# Mutating an antibody Fv against ribosomal protein uL30

An arginine on a helix of the target offered a binder two kinds of surface: a charged tip for pairing with an acid, and a hydrocarbon stem for nonpolar packing. The target was the large ribosomal subunit protein uL30 from Actinomycetota, and the binder was an antibody Fv. All structures and effects on binding described here were computed, not measured.

Target sequence: MSGKLKVRQVKSQIGGNQSQRETLRSLGLRRIGHEVIKEDRPEIRGMVQTVAHLVTVEAISAAEAEDVQPRRPKNQ

Starting Fv: VH: QVQLLESGAELARPGASVKLSCKASGYTFTNYLMQWVRQRPGQGLEWIGAIDPSDGDTRYSQKFKGKATLTADTSSSTASMQLSSLASEDSAVYYCARQFNPDDYWGQGTSVTVSS VL: DIQMTQSPSSLSASLGGKVTITCKANQDVIFLVAWYQHKPGKGPRLLIYYASFLNSGISSRFSGSGSGRDYSFSISNLEPEDAATYYCLQHLNRLGTFGGGTKLEIK

Co-folded model of the target and the binder:
């Protein structure tokens, strides 16, 4: 359970409010296809939920996070 | 328009194997996990496993390890599930489903009937 | 594998009423829970994702809540087409587990 969250932006922030745009920026998500790996903390869970409609979320183990270090966004 | 088109109904004898296919269109096949789910007559939904088509990584529920083998062919955008050592309890409708994101897409279901 | 205990297994309710279905995981699944409607002869239909978010095109009569291990799903203002079997699904670590299902009958 002490894992990480892999968050990928899959929809544009166009049409979103300022809070949603700021949340994407704080998560490090700048464009469709961008992926970040985050600590599984309550504040991160809340941020992801704020933009849940724009992202996909996977819970991955700490070991998986070390093995998977995505450097490039996937195309859509 | 995302579509998942599953292969046709299968009739098999106990001990045989079948391979079910799920052809995806309308989206980038390698960007989403493909999941497989079954429903036996009069029973609930059972999650079988998932495959990441980008690298072939698979995850299986414990019940289906050794029973199901998932593959993906990126050149044809087709996910497949082989069911081995079929028994009567494997008679069911089998669905492929793209991992929701946040949209939801399911195949139409493939009936597998195992009878002697 | 993570287990999802869904309650109740069946219920019967009147048109215009409200029902609530619960799922309890045997470990923290964060908020990675979805709720599905399934009718015979059709594929399952996603209603709620990430515990509380309404899927596109789904009526706001459907709602969900929960975090950690405990999750709830409700249907308000019941309509005849709501007669179906409902399932929770957890999807932590790219694995999945359905709850046992709840068969809803509308009187």

Residues are numbered sequentially along each chain, rather than by an antibody scheme. Binder residues are marked VH or VL, and unmarked residues belong to the target.

In the starting model that arginine, R45, formed a salt bridge with VL D28 and lay against VL I30 and VL F31. CDR-L2 covered Q49 and A52 farther along the helix, while CDR-H3 and CDR-L3 met the strand running through T56 to A59. Each round mutated the best design so far, called the template.

## Round 1: VL Q27M and VL D28M

The CDR-L1 mutations VL Q27M and VL D28M were predicted to destabilize the complex greatly. VL Q27 had made no lasting contact, but VL D28 had paired with target R45, and uncharged methionine cannot form that salt bridge. Its loss was a plausible cause, although the mutations came together and the variant could not be placed reliably on the target. The starting design remained the template.

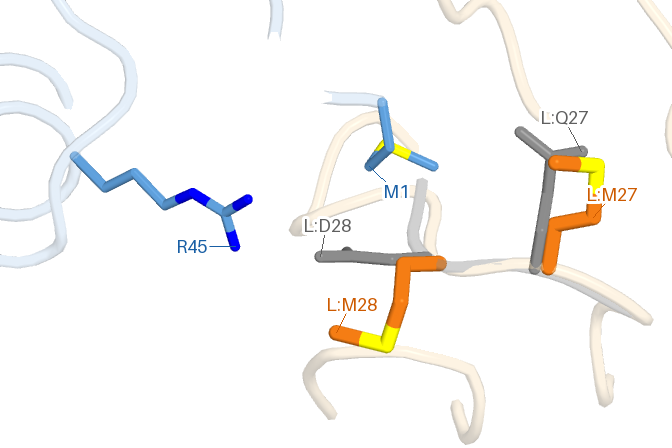
VL D28M and VL Q27M, laid onto the earlier design's pose near target M1 and R45, with old side chains gray, new ones orange and target residues blue. In every panel, a dashed line is a polar contact in that particular model; the discussion ignores those that don't recur across predictions.

## Round 2: VL N93S

Predicted binding improved with VL N93S in CDR-L3. The asparagine had shared a backbone-to-backbone hydrogen bond with target A59, and the serine also bonded to the A59 backbone. A smaller polar residue may have fitted more easily against the strand in this version of the loop. The mutation was carried forward.

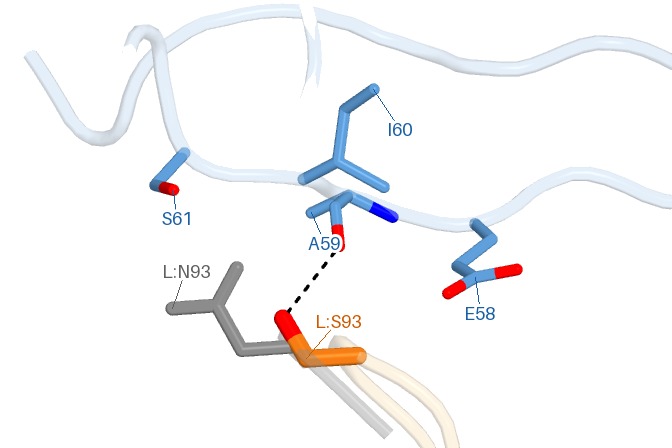
VL N93S beside target E58, A59, I60 and S61.

## Round 3: VH N31S and VL F31A

The calculation disfavored VH N31S in CDR-H1 combined with VL F31A in CDR-L1. VH N31 had hydrogen-bonded to target R8, whereas serine only grazed V10 and I32. VL F31 had rested on R45, V48 and Q49, and alanine kept no steady contact there.

Elsewhere, VL Y50 lost its hydrogen bonds to the backbone of V55 and V57, and VL F53 left A52, although VH D52 gained a salt bridge with R8. Removing the ring may have loosened the neighboring loop, but neither mutation was tested alone. Both were discarded.

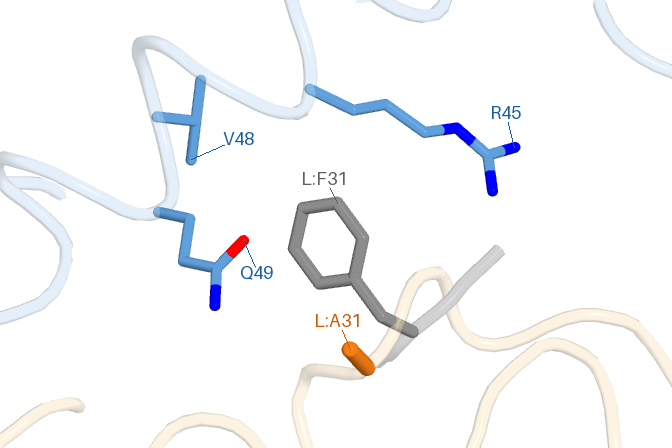
VL F31A opposite target R45, V48 and Q49.

## Round 4: VL D28S and VL S93I

With VL D28S and VL S93I, the Fv was less likely to bind, by the model, and the template was kept. No dependable pose emerged, so any explanation rested on the old contacts. Serine lacked the charge with which VL D28 had paired with R45, and isoleucine put a branched, nonpolar group where VL S93 had bonded to the A59 backbone. Either could have contributed.

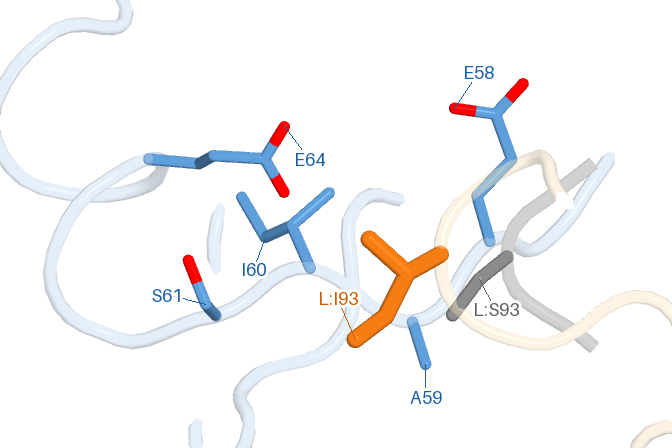
VL S93I with target E58 through S61 and E64.

## Round 5: VL L32I and VL R94K

Predicted binding was essentially unchanged by VL L32I and VL R94K, which were not adopted. In CDR-L1, isoleucine touched target V57 as leucine had. In CDR-L3, lysine still lay along E58 and near the like charge of K6, but lacked arginine's salt bridge with E58. That bridge may have been worth little, as is common for ion pairs exposed to water.

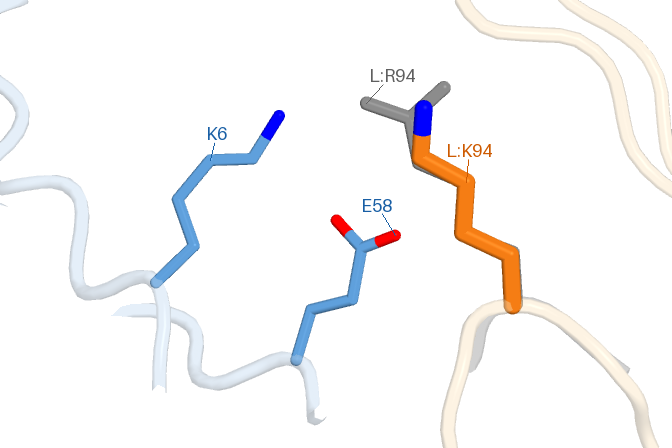
VL R94K near target K6 and E58.

## Round 6: VL I30V

The calculation had no clear preference for VL I30V, which shortened a CDR-L1 side chain by one carbon. Valine retained the contact with target R45 and also met L5. The added contact brought no evident benefit, and the template kept its isoleucine.

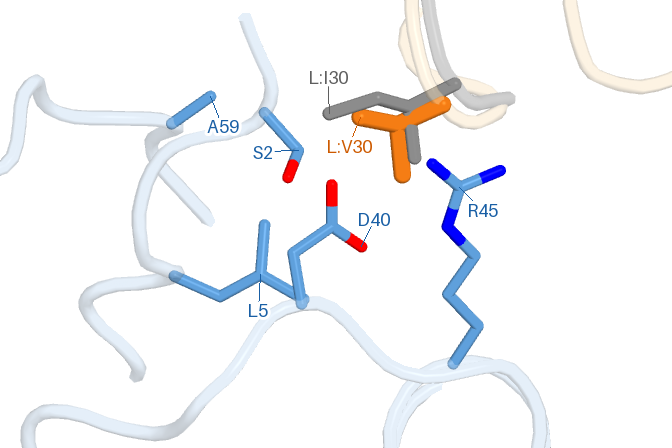
VL I30V among target S2, L5, D40, R45 and A59.

## Round 7: VH N31D and VL D28Q

Together, VH N31D and VL D28Q sharply reduced predicted binding and were set aside. Aspartate might have been expected to suit target R8, the hydrogen-bond partner of VH N31, but the model gave no trustworthy arrangement in which to check this. Glutamine meanwhile removed the charge facing R45. As in round 4, the result suggested that polarity alone could not replace VL D28, though the second mutation left this uncertain.

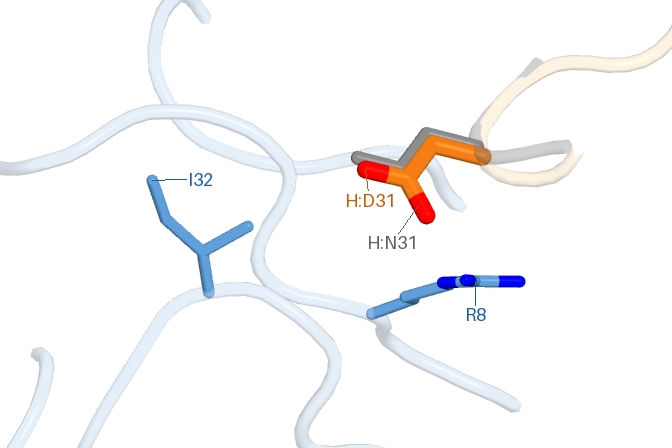
VH N31D, laid onto the earlier design's pose, beside target R8 and I32.

## Round 8: VL F31Y

VL F31Y alone was predicted to destabilize the complex and was not kept. It added only a hydroxyl to the ring that had covered target R45, V48 and Q49, yet the binding orientation became uncertain. A hydroxyl needs both room and a hydrogen-bond partner, and the surface around V48 may not have supplied them.

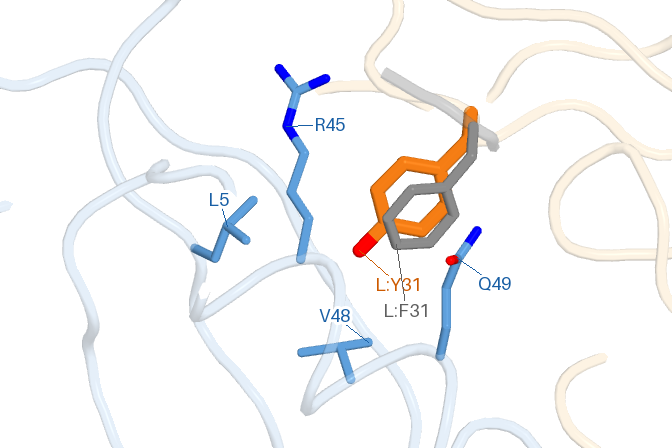
VL F31Y with target L5, R45, V48 and Q49.

## Round 9: VH R59K

The CDR-H2 mutation VH R59K left the Fv about as likely to bind, by the model. Arginine had only skimmed target E58 and E64 in this template, whereas lysine formed a salt bridge with E64. Either positive side chain appeared acceptable beside these acids, and the arginine stayed.

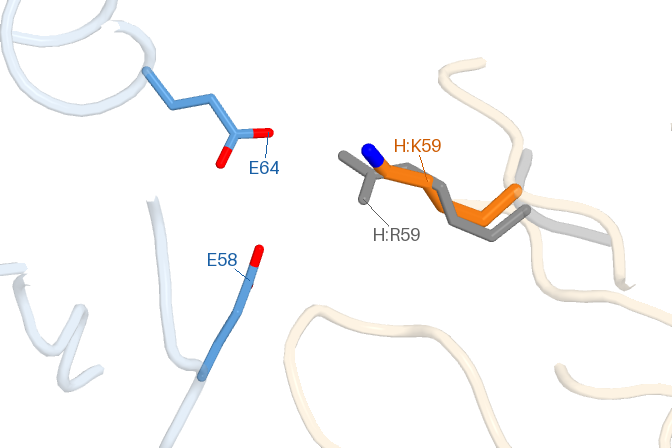
VH R59K facing target E58 and E64.

## Round 10: VH F100Y and VL F53N

The calculation favored VH F100Y together with VL F53N. In CDR-H3, phenylalanine had scarcely reached target T56, while tyrosine settled against both V10 and T56. In CDR-L2, asparagine traded the ring's packing against Q49 and A52 for a hydrogen bond to Q49, and the backbone of VL Y50 gained a bond to Q49 too.

Closer packing on the strand, a polar partner for the glutamine, or both could have explained the gain. The two mutations entered the template together.

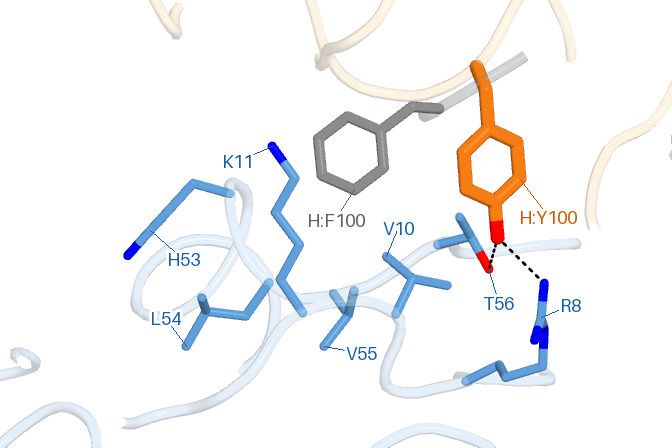
VH F100Y amid target R8, V10, K11 and H53 through T56.

## Round 11: VH N31D and VL D28Y

Pairing VH N31D with VL D28Y made binding far less likely, by the model, and both were dropped. In the template, the backbone of VH N31 bonded to target R8, and VL D28 paired with R45 despite the nearby negative charge of D40. Tyrosine would have removed that repulsion along with the salt bridge. The bridge may have mattered more, but the variant had no well-defined pose, and VH N31D could have shared the blame.

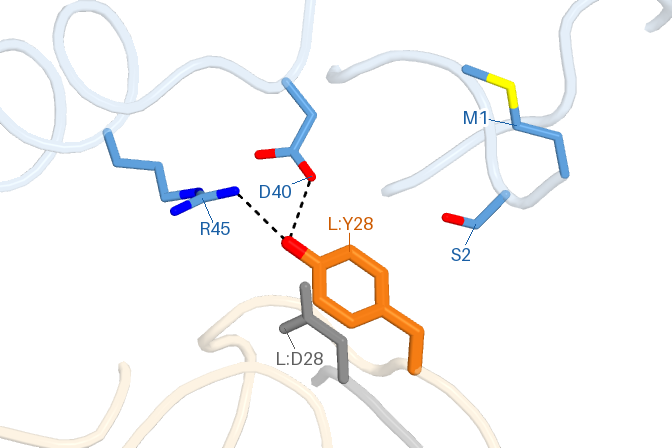
VL D28Y near target M1, S2, D40 and R45.

## Round 12: VH R59F and VL Y49Q

VH R59F and the framework mutation VL Y49Q were strongly disfavored by the calculation. VH R59 had formed a salt bridge with target E64 in this template, and VL Y49 had leaned on A52 and H53. Neither replacement held a contact, and the Fv shifted on the target. Losing a charge pair and an aromatic surface probably removed support from separate parts of the interface. The template stood.

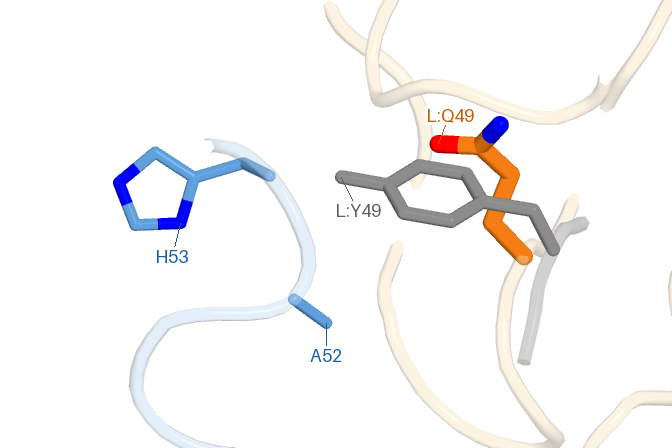
VL Y49Q beside target A52 and H53.

## Round 13: VL L92F

Predicted binding fell steeply with VL L92F in CDR-L3, so leucine was retained. Phenylalanine still touched target A59, but the backbone-to-backbone hydrogen bond that VL L92 had made with it disappeared. Because any side chain leaves those backbone atoms in principle available, the loss suggested that accommodating the ring had displaced a loop that here carried VL S93.

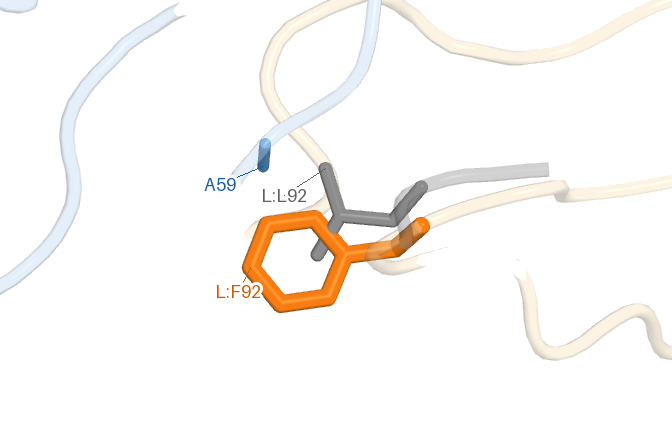
VL L92F next to target A59.

## Round 14: VL I30V

Tried on the current template, VL I30V was predicted to stabilize the complex and was adopted. Both isoleucine and valine lay against target R45, so the contacts did not explain the gain. The mutation had been neutral in round 6, before VH F100Y and VL F53N arrived, and its effect may have depended on that background.

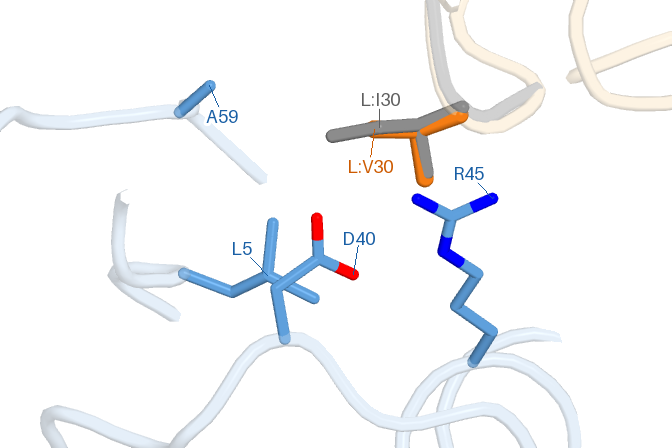
VL I30V with target L5, D40, R45 and A59.

## Round 15: VL F31M and VL Y49N

VL F31M with VL Y49N greatly reduced predicted binding, leaving the template as it was. Both mutations took aromatic rings off the target helix, one from R45, V48 and Q49 and the other from A52 and H53. Flexible methionine and small, polar asparagine presumably could not reproduce those broad surfaces. The model settled on no reliable complex, and the separate effects remained unknown.

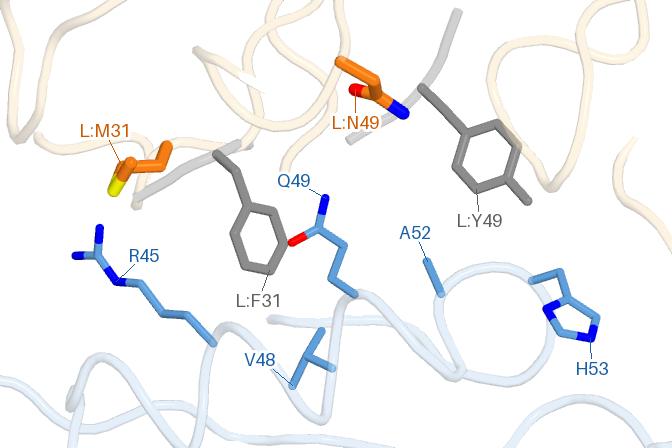
VL F31M and VL Y49N along target R45, V48, Q49, A52 and H53.

## Round 16: VL L92F and VL S93N

With VL L92F and the reversion VL S93N, the Fv was more likely to bind, by the model. VL F92 again gave up leucine's backbone bond to target A59, but now packed against both A59 and S61. VL N93 replaced serine's bond to A59 with a backbone-to-backbone one, and also hydrogen-bonded to E64 and the S61 backbone.

Beyond these positions, VH D52 gained a salt bridge with R71 and VL L32 reached A59. Against that, VL R94 approached the like charge of R71, and VH N101 lost its bond to the V55 backbone.

Phenylalanine had been strongly disfavored beside serine, and serine had been preferred to asparagine beside leucine. The positions therefore appeared coupled, perhaps because asparagine supplied the backbone pairing that the ring disrupted, although VL I30V had also arrived since round 13. Both mutations were carried forward.

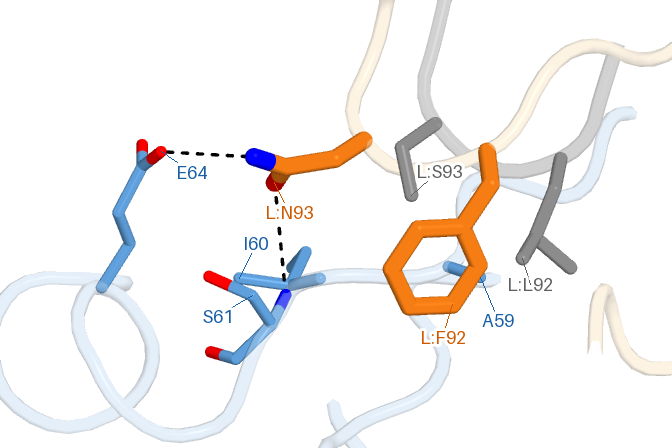
VL S93N and VL L92F beside target A59, I60, S61 and E64.

## Round 17: VL F31Y and VL L32Q

The adjacent mutations VL F31Y and VL L32Q were predicted to destabilize the complex severely and were rejected. VL F31 had covered target R45, V48 and Q49, and VL L32 had met V57 and A59. The new contacts could not be assigned with confidence. Tyrosine had already been disfavored alone, and placing glutamine's amide against nonpolar residues may have added to the cost.

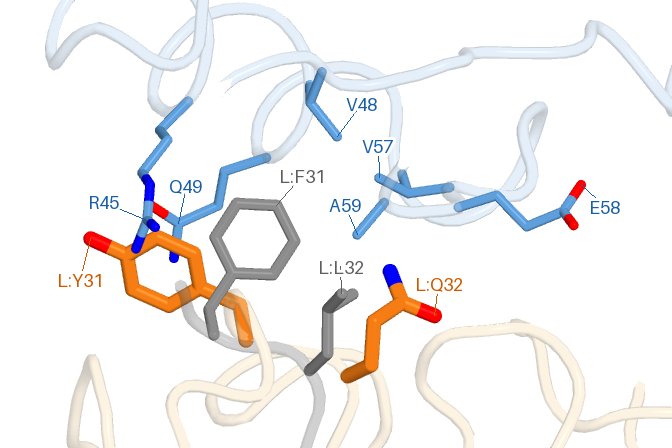
VL F31Y and VL L32Q with target R45, V48, Q49 and V57 through A59.

## The design with VH F100Y, VL I30V, VL F53N and VL L92F

The best design overall came from round 16. The calculation favored it strongly over the starting Fv and modelled its interface with confidence. It carried VH F100Y, VL I30V, VL F53N and VL L92F, with the original VL N93 restored.

Final Fv: VH: QVQLLESGAELARPGASVKLSCKASGYTFTNYLMQWVRQRPGQGLEWIGAIDPSDGDTRYSQKFKGKATLTADTSSSTASMQLSSLASEDSAVYYCARQYNPDDYWGQGTSVTVSS VL: DIQMTQSPSSLSASLGGKVTITCKANQDVVFLVAWYQHKPGKGPRLLIYYASNLNSGISSRFSGSGSGRDYSFSISNLEPEDAATYYCLQHFNRLGTFGGGTKLEIK

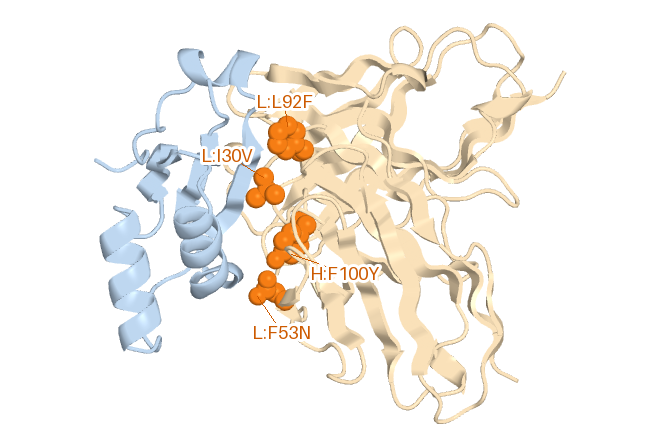
The whole final complex, with the target pale blue, the binder pale orange and side chains that differ from the start as orange spheres.

## What the predictions favored

On the target helix, the predictions favored aspartate at VL 28 for the charge of R45, with a compact valine at VL 30 and phenylalanine at VL 31 packing beside it. Aromatic residues at VL 49 and VL 50 covered the region around A52. Asparagine at VL 53, facing Q49, was favored jointly with tyrosine at VH 100.

Along the strand, they favored an aliphatic residue at VL 32 against V57, and a CDR-L3 that paired its backbone with A59. The preferred combination there was phenylalanine at VL 92 with asparagine at VL 93. Arginine or lysine served at VH 59 and VL 94, near E64 and E58. In the final model, the acids VH D52 and VH D103 also paired with R71 and K11, though neither was mutated.

The changes to avoid, by these predictions, were removing the charge at VL 28, stripping the rings from VL 31 or VL 49, adding polar groups at VL 31 or VL 32, and placing VL F92 beside VL S93. Of these, only VL F31Y and VL L92F were tested singly, so the other cautions rested on paired mutations.